The starting design was a 77-residue minibinder with four helices, modelled against a DUF3284 domain-containing protein.

Target sequence: MKIEKTLNIPAEFFYNKVIDSVIFDVRQATGKDLTRKQLKNFEYVKTFSKNSRAKIKIDEVVENQTYQFKTSTTKNDFVARYDIEPLTDSSCKVSYTETMKSFGFMQQMNDMVLGIVVGMFKRRHFKKMLTMIEQSY

Starting binder sequence: QKPFFSVDKFKKIVQIINVSGLNPESVVEFLEISIEFAESEKQKEIIKKMIKAVEESDFSELLKLVEEYEEVEKEEQ

Computed backbone of the complex, before any changes:
């Protein structure tokens, strides 16, 4: 999945919202209050439901420019990347990219149908997130 | 008056963007949160039917519900 959008907010504002949410997420999952300098290469585990867990690794944190993380489960690796390009002092272009590696197999038709359902809503939710950040400025 | 930025709503939307598991339990949780972001009662009703279909492993019904959801969105534009 790839989404690009121009936002009428500074690149720094968008970046700060994303990174603040990451620091919050780490605190919720681990109880640790990380500084921004401590984020790169940090790994933590999240529990999403009774039997669903993922390991998250923060791969790249480049101030006002880039945030990348990897989520690993028993079924797949998922890599998400933000690239933020300033256009003016009050606008930026946000590029969001996802890639997924599946480790096989099991009920492959069922996983394909579930993937269609999740993918449909995920794109809608991401666009909503961008709107929420822009409206908060 | 500008819309208030809801930290709780933002955290929930970030949470479900990061979902990568495709087991039924994770998909049900994802869909339950997705109800909060639906724009109409018709959309919410379809998502509730999707949850039931996942719980019952009725994947042909899930595909029909995807089409129904997209049609409802077109009608509401």

All four binder helices leaned on the largely hydrophobic helical stretch of the target from N110 to I133. Helix 1 also reached target F24 on another helix, and target F69 and F78. All structures and binding effects were computed with a model, and none was measured.

## Mutant 1: I13L/I47V

When I13L/I47V was introduced into the starting design, predicted binding was essentially unchanged. L13 in helix 1 kept target H125 and K128 and added M129, while V47 in helix 3 still met target F121. Both swaps preserved nonpolar character, and the starting design remained the current lead.

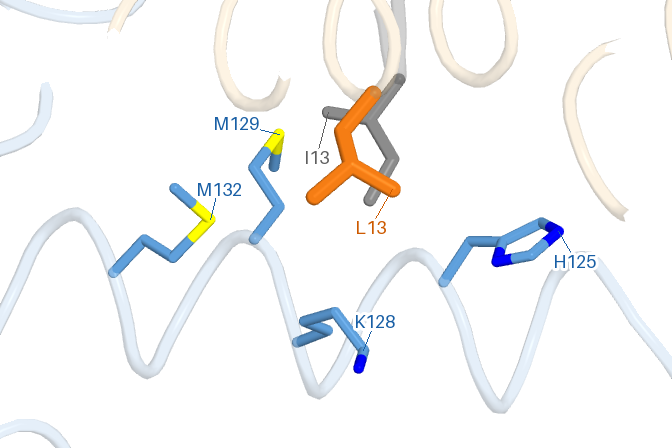
I13L is shown with the old side chain gray, the new one orange, and target H125, K128, M129 and M132 blue. These views use one predicted model apiece and draw its polar contacts as dashes; the discussion ignores those that don't recur across predictions.

## Mutant 2: F37S

There was reason to expect that F37S made binding weaker. In helix 2, F37 had rested against target H125, whereas serine only grazed H125 and K128. The position appeared to need more nonpolar bulk, and phenylalanine stayed.

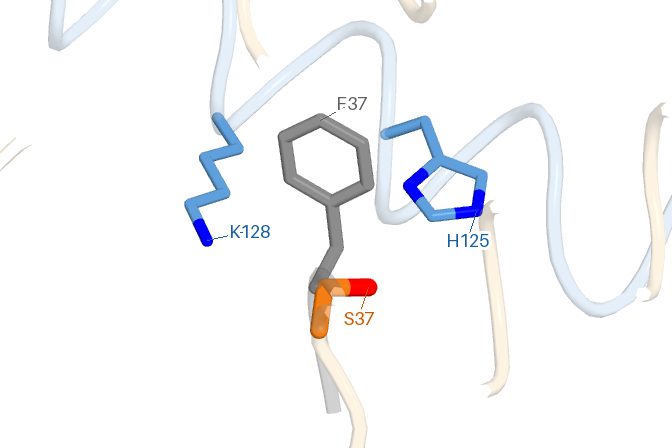
F37S is shown beside target H125 and K128.

## Mutant 3: F5Y/I17V/L31D

For the binder carrying F5Y/I17V/L31D, predicted association was strongly disfavored relative to the current lead. No reliable pose emerged. Previously, F5 had touched target M132, I17 target H125, F126 and M129, and L31 target V117 and F121. Burying aspartate against that last hydrophobic pair was a plausible cost, although it was not tested alone.

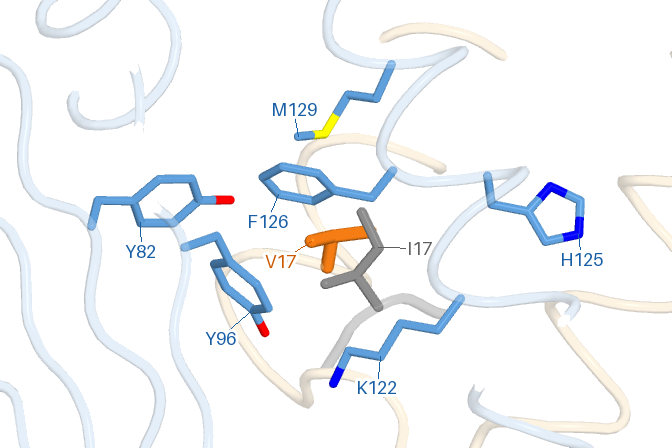
I17V is shown with target K122, H125, F126 and M129.

## Mutant 4: F5M/E29G/F30M

Introducing F5M/E29G/F30M left modelled binding about the same, and the current lead stood. M5 retained target M132. In helix 2, G29 gave up target F48 and a hydrogen bond to the S49 backbone, while M30 held target V118 and F121 but not K122 or H125. Those lost contacts seemed dispensable in this combination.

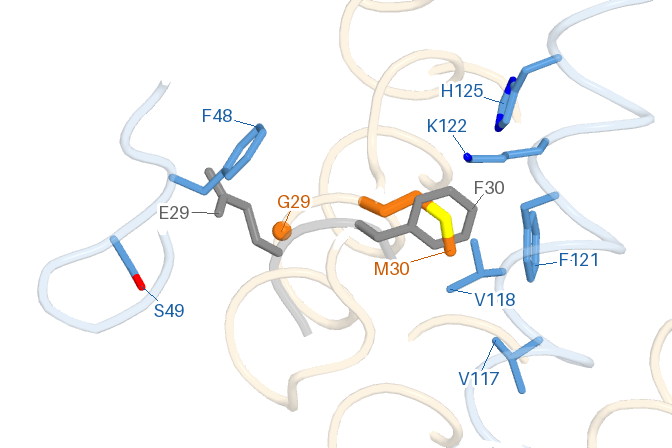
E29G/F30M is shown with target F48, S49, V118 and F121.

## Mutant 5: K11R

K11R was expected to make binding much stronger, and this mutant became the current lead. In helix 1, lysine had lain against target F24; arginine instead hydrogen-bonded to target S21 and packed against S21 and D25. Its broad guanidinium group probably suited this polar patch. Nearby, binder V7 gained target M129, D8 a hydrogen bond to target S21, and F10 contact with target Y96.

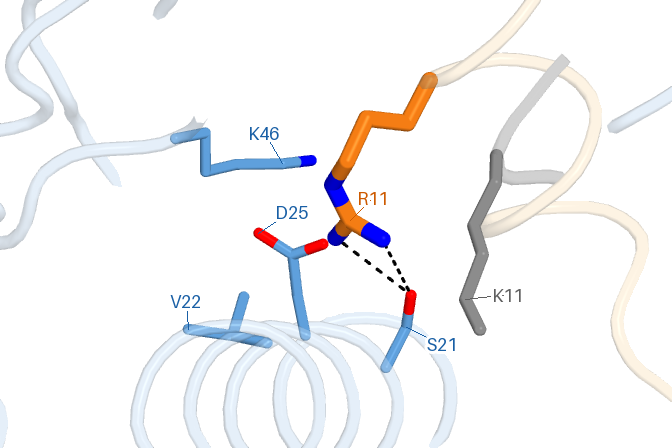
K11R is shown near target S21 and D25, with the old binder overlaid on the new pose.

## Mutant 6: L62R

With L62R, computed association was strongly disfavored. In helix 4, arginine kept leucine's contact with target V113 and added V117, but the binder shifted and its V7 left target S21, M129 and I133. A charge was probably poorly accommodated against these valines.

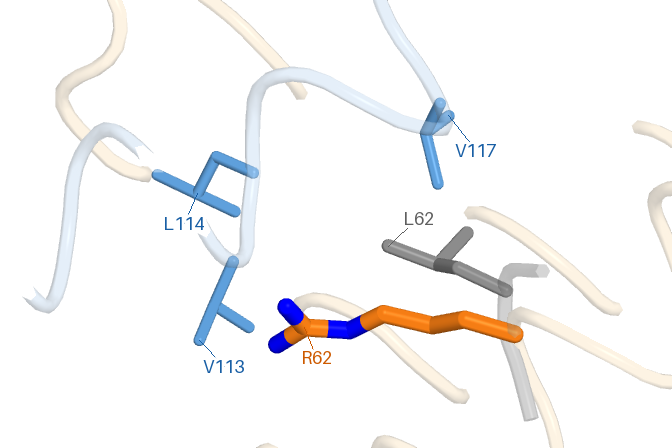
L62R is shown in overlay with target V113, L114 and V117.

## Mutant 7: F4Q/R11K/I17Q

When F4Q/R11K/I17Q was introduced into helix 1, predicted binding weakened. Position 4 had no stable contact either way. K11 returned to target F24, losing arginine's hydrogen bond to S21, and Q17 exchanged packing on target V118 for glancing contacts as the pose moved. Undoing K11R likely contributed, given that mutation's effect alone.

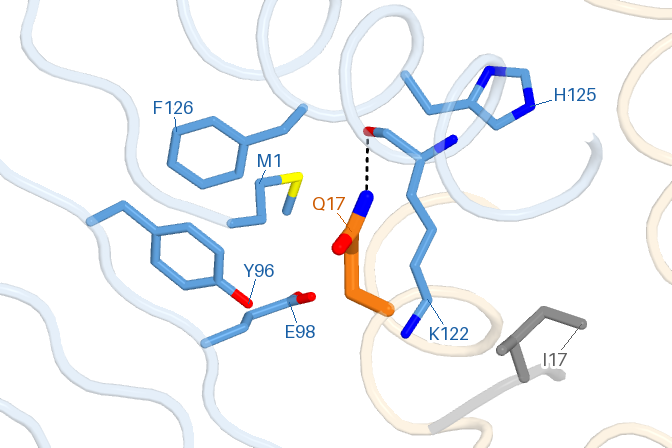
I17Q is shown in overlay with target Y96, E98, K122 and H125.

## Mutant 8: I13A/N18Q/F37L

There was reason to expect much weaker binding from I13A/N18Q/F37L. Position 13 moved from target H125 to M129. Q18 traded target F78 and a hydrogen bond to K122 for F69 and bonds to D25, K46 and T71. L37 kept target H125 and added a backbone bond to K128. The new hydrogen bonds apparently did not compensate for a shifted pose that displaced binder V7.

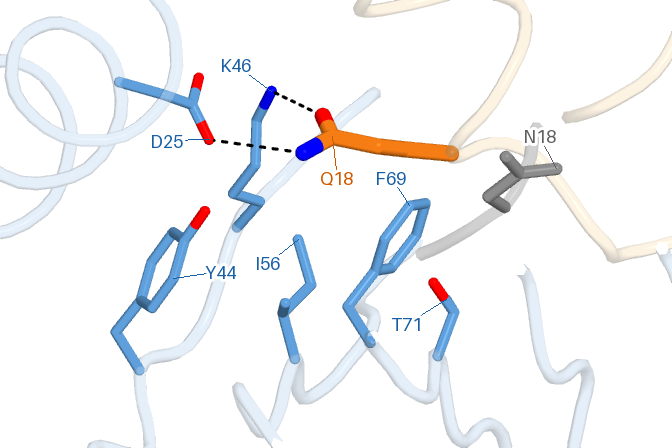
N18Q is shown in overlay with target D25, K46, F69 and T71.

## Mutant 9: S6V/D8Q/F37L

For the binder carrying S6V/D8Q/F37L, modelled association was disfavored. V6 added target M129 to M132, Q8 added a hydrogen bond to the target S21 backbone, and L37 again met target H125 and K128. However, binder R11 lost its bond to target S21, and N18 its bond to target K122. Glutamine may have competed with arginine here.

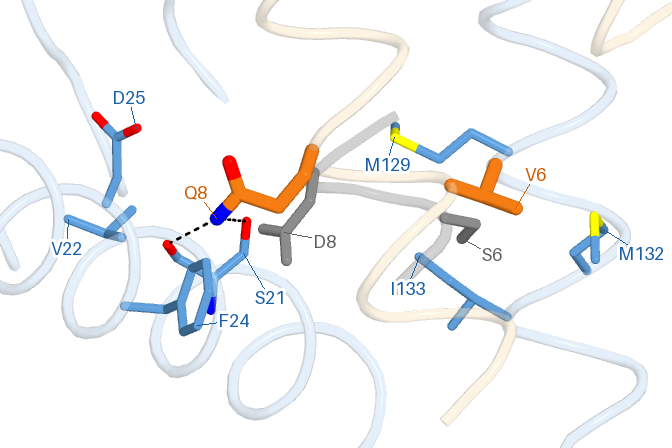
S6V/D8Q is shown with target S21, F24, M129 and M132.

## Mutant 10: S6V/F37L/F59Y

Introducing S6V/F37L/F59Y improved predicted binding, and all three mutations entered the current lead. Where serine had met only target M132, V6 covered M129, M132 and I133, a sensible match for a nonpolar side chain. L37 extended beyond target H125 to F121, R124 and K128, while Y59 in helix 4 kept target N110, V113 and L114. No single mutation could be credited, although the comparison with mutant 9 pointed to keeping D8, adding Y59, or both.

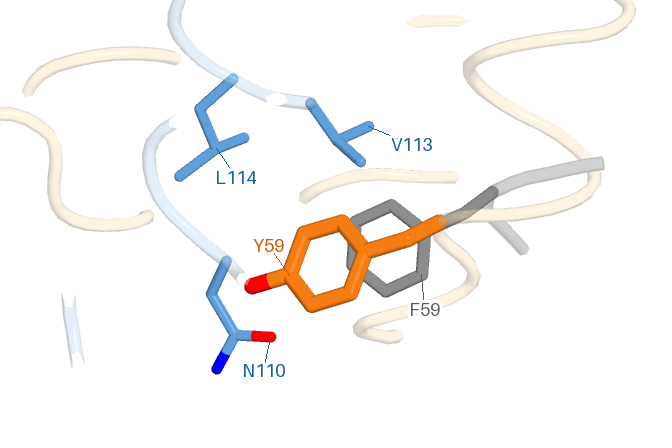
F59Y is shown against target N110, V113 and L114.

## Mutant 11: D8Q

D8Q alone was expected to make binding much weaker. Glutamine kept target F24, removed a like-charge approach to target D25 and hydrogen-bonded to S21, all seemingly helpful. Binder R11 lost its salt bridge to target D25, and V66 lost target M120, but the contacts did not clearly explain so large a drop.

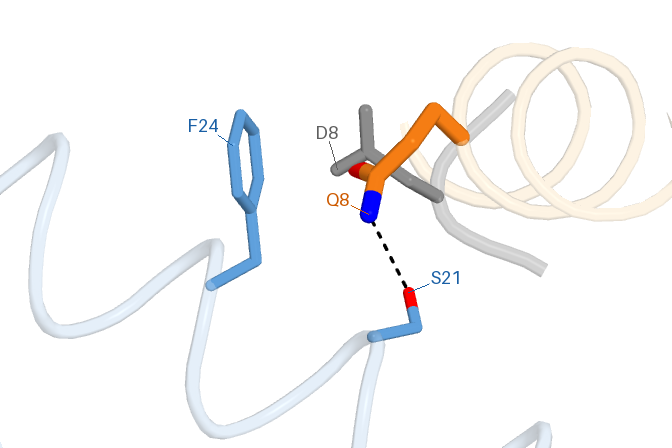
D8Q is shown beside target S21 and F24.

## Mutant 12: N18Y/F30D/Y59W

With N18Y/F30D/Y59W, predicted association fell far below that of the current lead. Y18 left target F78 for V22, D25, Y67 and F69, while W59 kept tyrosine's partners. F30 had covered target V118, F121, K122 and H125, but aspartate scarcely reached V118. Since methionine had been tolerated in mutant 4, losing hydrophobic character there was one likely cost.

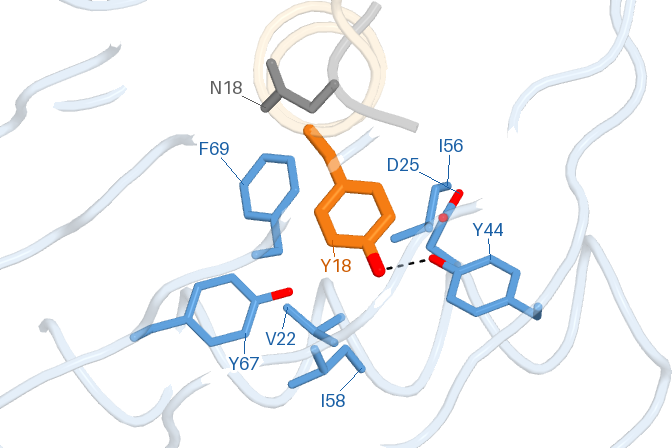
N18Y is shown in overlay with target V22, D25, Y67 and F69.

## Mutant 13: P3A/Q15F

When P3A/Q15F was introduced into helix 1, computed binding weakened. Position 3 moved from target K17 to I133. F15 lay against target K46, F48 and A54 but could not make glutamine's hydrogen bond to K46. Losing either that bond or proline's rigidity may have mattered.

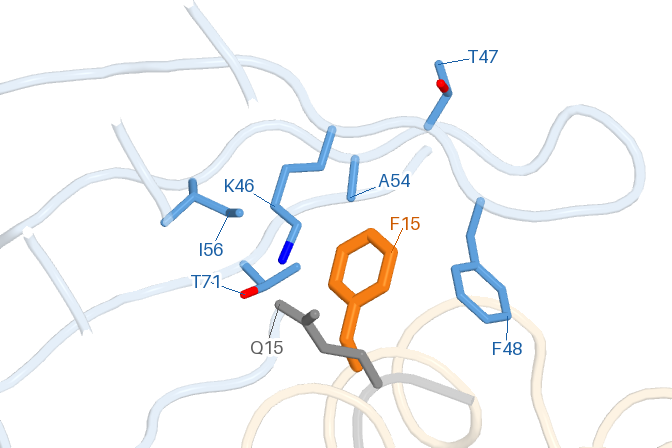
Q15F is shown with target K46, F48 and A54.

## Mutant 14: K2W/N23Y/Y69M

There was reason to expect that K2W/N23Y/Y69M made binding much weaker. W2, like lysine, found no lasting partner, and Y23 in the loop only brushed target K75 and L114. M69 in helix 4 retained target M120 and F121. Binder I13 lost target H125, but these modest changes left the result largely unexplained.

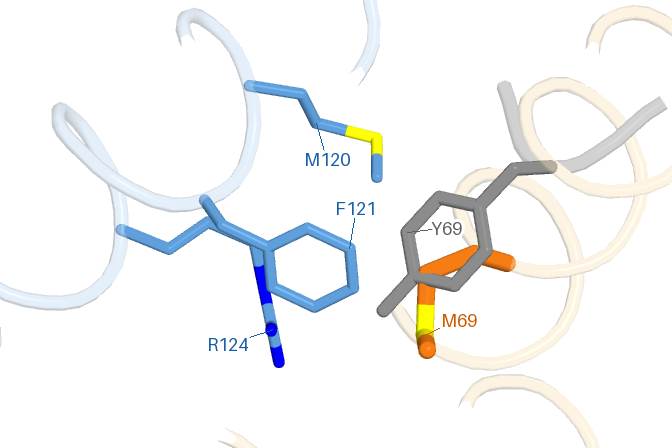
Y69M is shown with target M120, F121 and R124.

## Mutant 15: F10N/V19D/L63P

For the binder carrying F10N/V19D/L63P, modelled association was strongly disfavored. N10 lost the ring's contacts with target Y96 and F126. D19 put a charge against target F48 and exchanged A54 for T73. P63 still touched target V113, but proline tends to disrupt helices. Any of the three could have contributed.

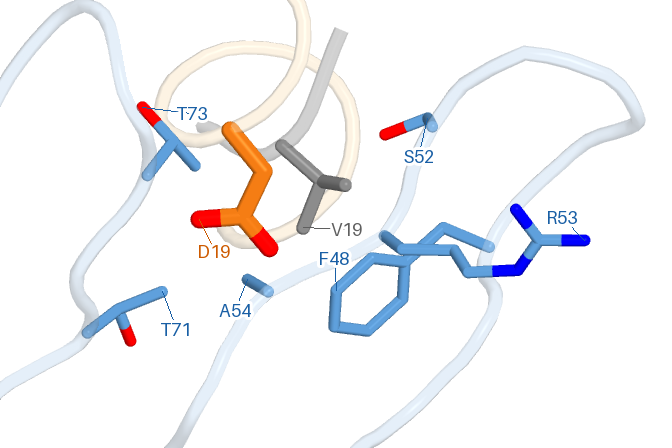
V19D is shown with target F48, A54 and T73.

## Mutant 16: Y59E

Introducing Y59E greatly weakened predicted binding. Glutamate kept target N110 and V113 but lost L114, and binder L62 lost target V117. Phenylalanine, tyrosine and tryptophan had all reached L114, suggesting that this end of the target helix suited a ring better than a carboxylate.

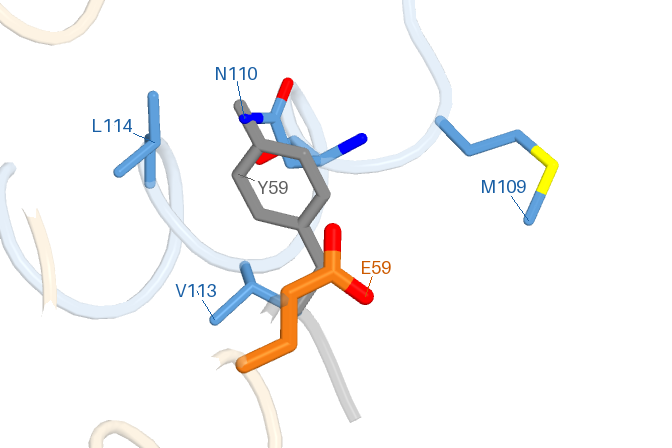
Y59E is shown against target N110, V113 and L114.

## Mutant 17: V19W/N23Q

V19W/N23Q was expected to make binding stronger, and both mutations joined the current lead. Near the end of helix 1, valine had touched target F48 and A54. Tryptophan spread further across the strands to K46, I56, T71 and T73, also hydrogen-bonding to T71. Q23 merely skimmed target K75. Binder N18 gained bonds to target E98 and K122, although R11 lost its salt bridge. The large indole was an attractive explanation, but its effect was not isolated.

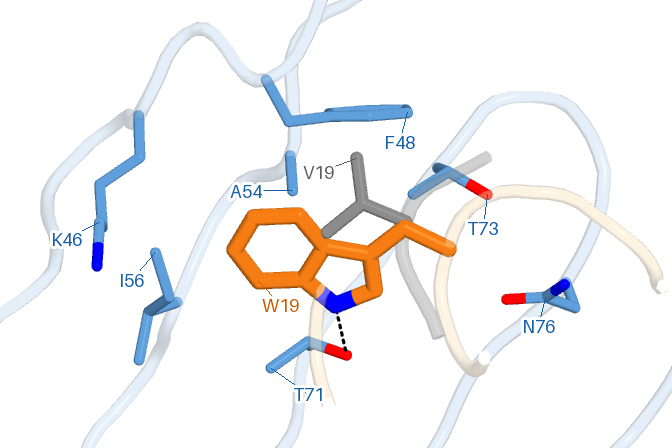
V19W is shown with target K46, F48, I56 and T71.

## Mutant 18: V7I/W19I

With V7I/W19I, predicted association was disfavored relative to the current lead. I7 exchanged target V18 for I133. I19 lost target K46, I56 and the hydrogen bond to T71. This fitted a preference for a broad ring over the strands, although V7I may have shared responsibility.

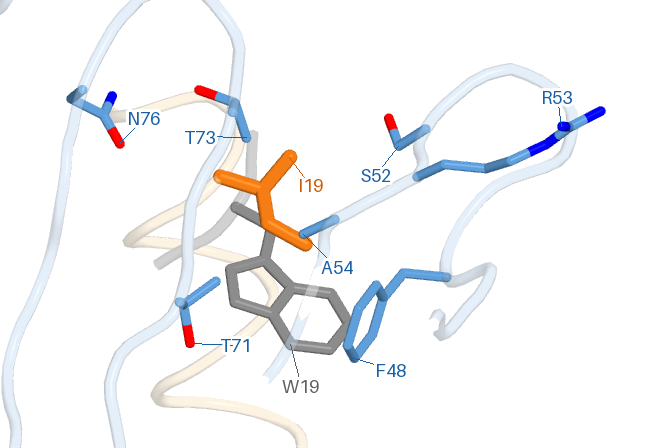
W19I is shown with target F48, A54, T71 and T73.

## Mutant 19: Q23T

When Q23T was introduced, computed binding was greatly weakened. Threonine made fuller contact with target K75, but the binder repositioned and its F4 left target D20, S21 and F24. A beta-branched residue may have altered the loop after helix 1; the local contact alone did not explain the loss.

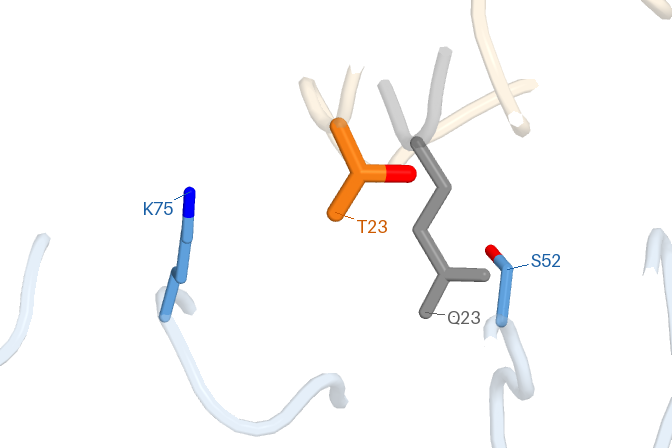
Q23T is shown in overlay with target S52 and K75.

## The resulting design

The best design was mutant 17, which carried S6V/K11R/V19W/N23Q/F37L/F59Y and was predicted to bind far better than the start, with a confidently modelled interface.

Final binder sequence: QKPFFVVDKFRKIVQIINWSGLQPESVVEFLEISIELAESEKQKEIIKKMIKAVEESDYSELLKLVEEYEEVEKEEQ

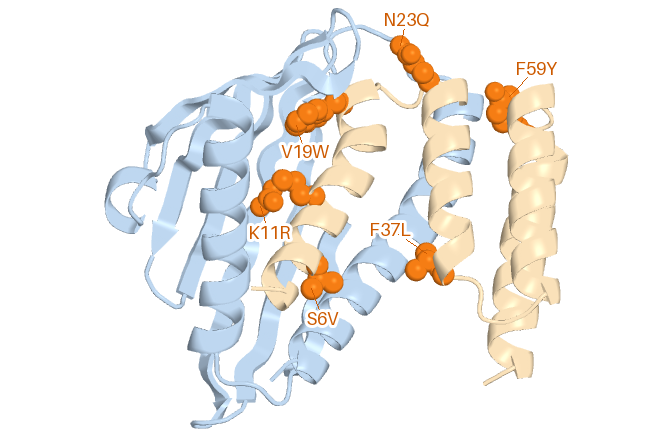
The final complex is shown with the target pale blue, the binder pale orange and the mutated side chains as orange spheres.

The predictions favored a continuous nonpolar face along the target's N110 to I133 stretch. Binder V6, V7 and F10 gathered around target M129, while F30, L31 and L37 covered the region from target V117 to K128. Aromatic Y59 and aliphatic L62 met the end around target V113.

Elsewhere, they favored arginine at binder position 11 facing target S21 and D25, with aspartate retained at 8. Tryptophan at 19 over the target strands was favored together with glutamine at 23, while binder Q15 and N18 supplied hydrogen bonds.

Single mutations argued against arginine at 62, glutamate at 59, serine at 37, glutamine at 8 and threonine at 23. Combined mutations warned less directly against polar or charged replacements at 10, 17, 19, 30 and 31. Extra contacts were no guarantee of better predicted binding, especially when helix 1 lost its seating.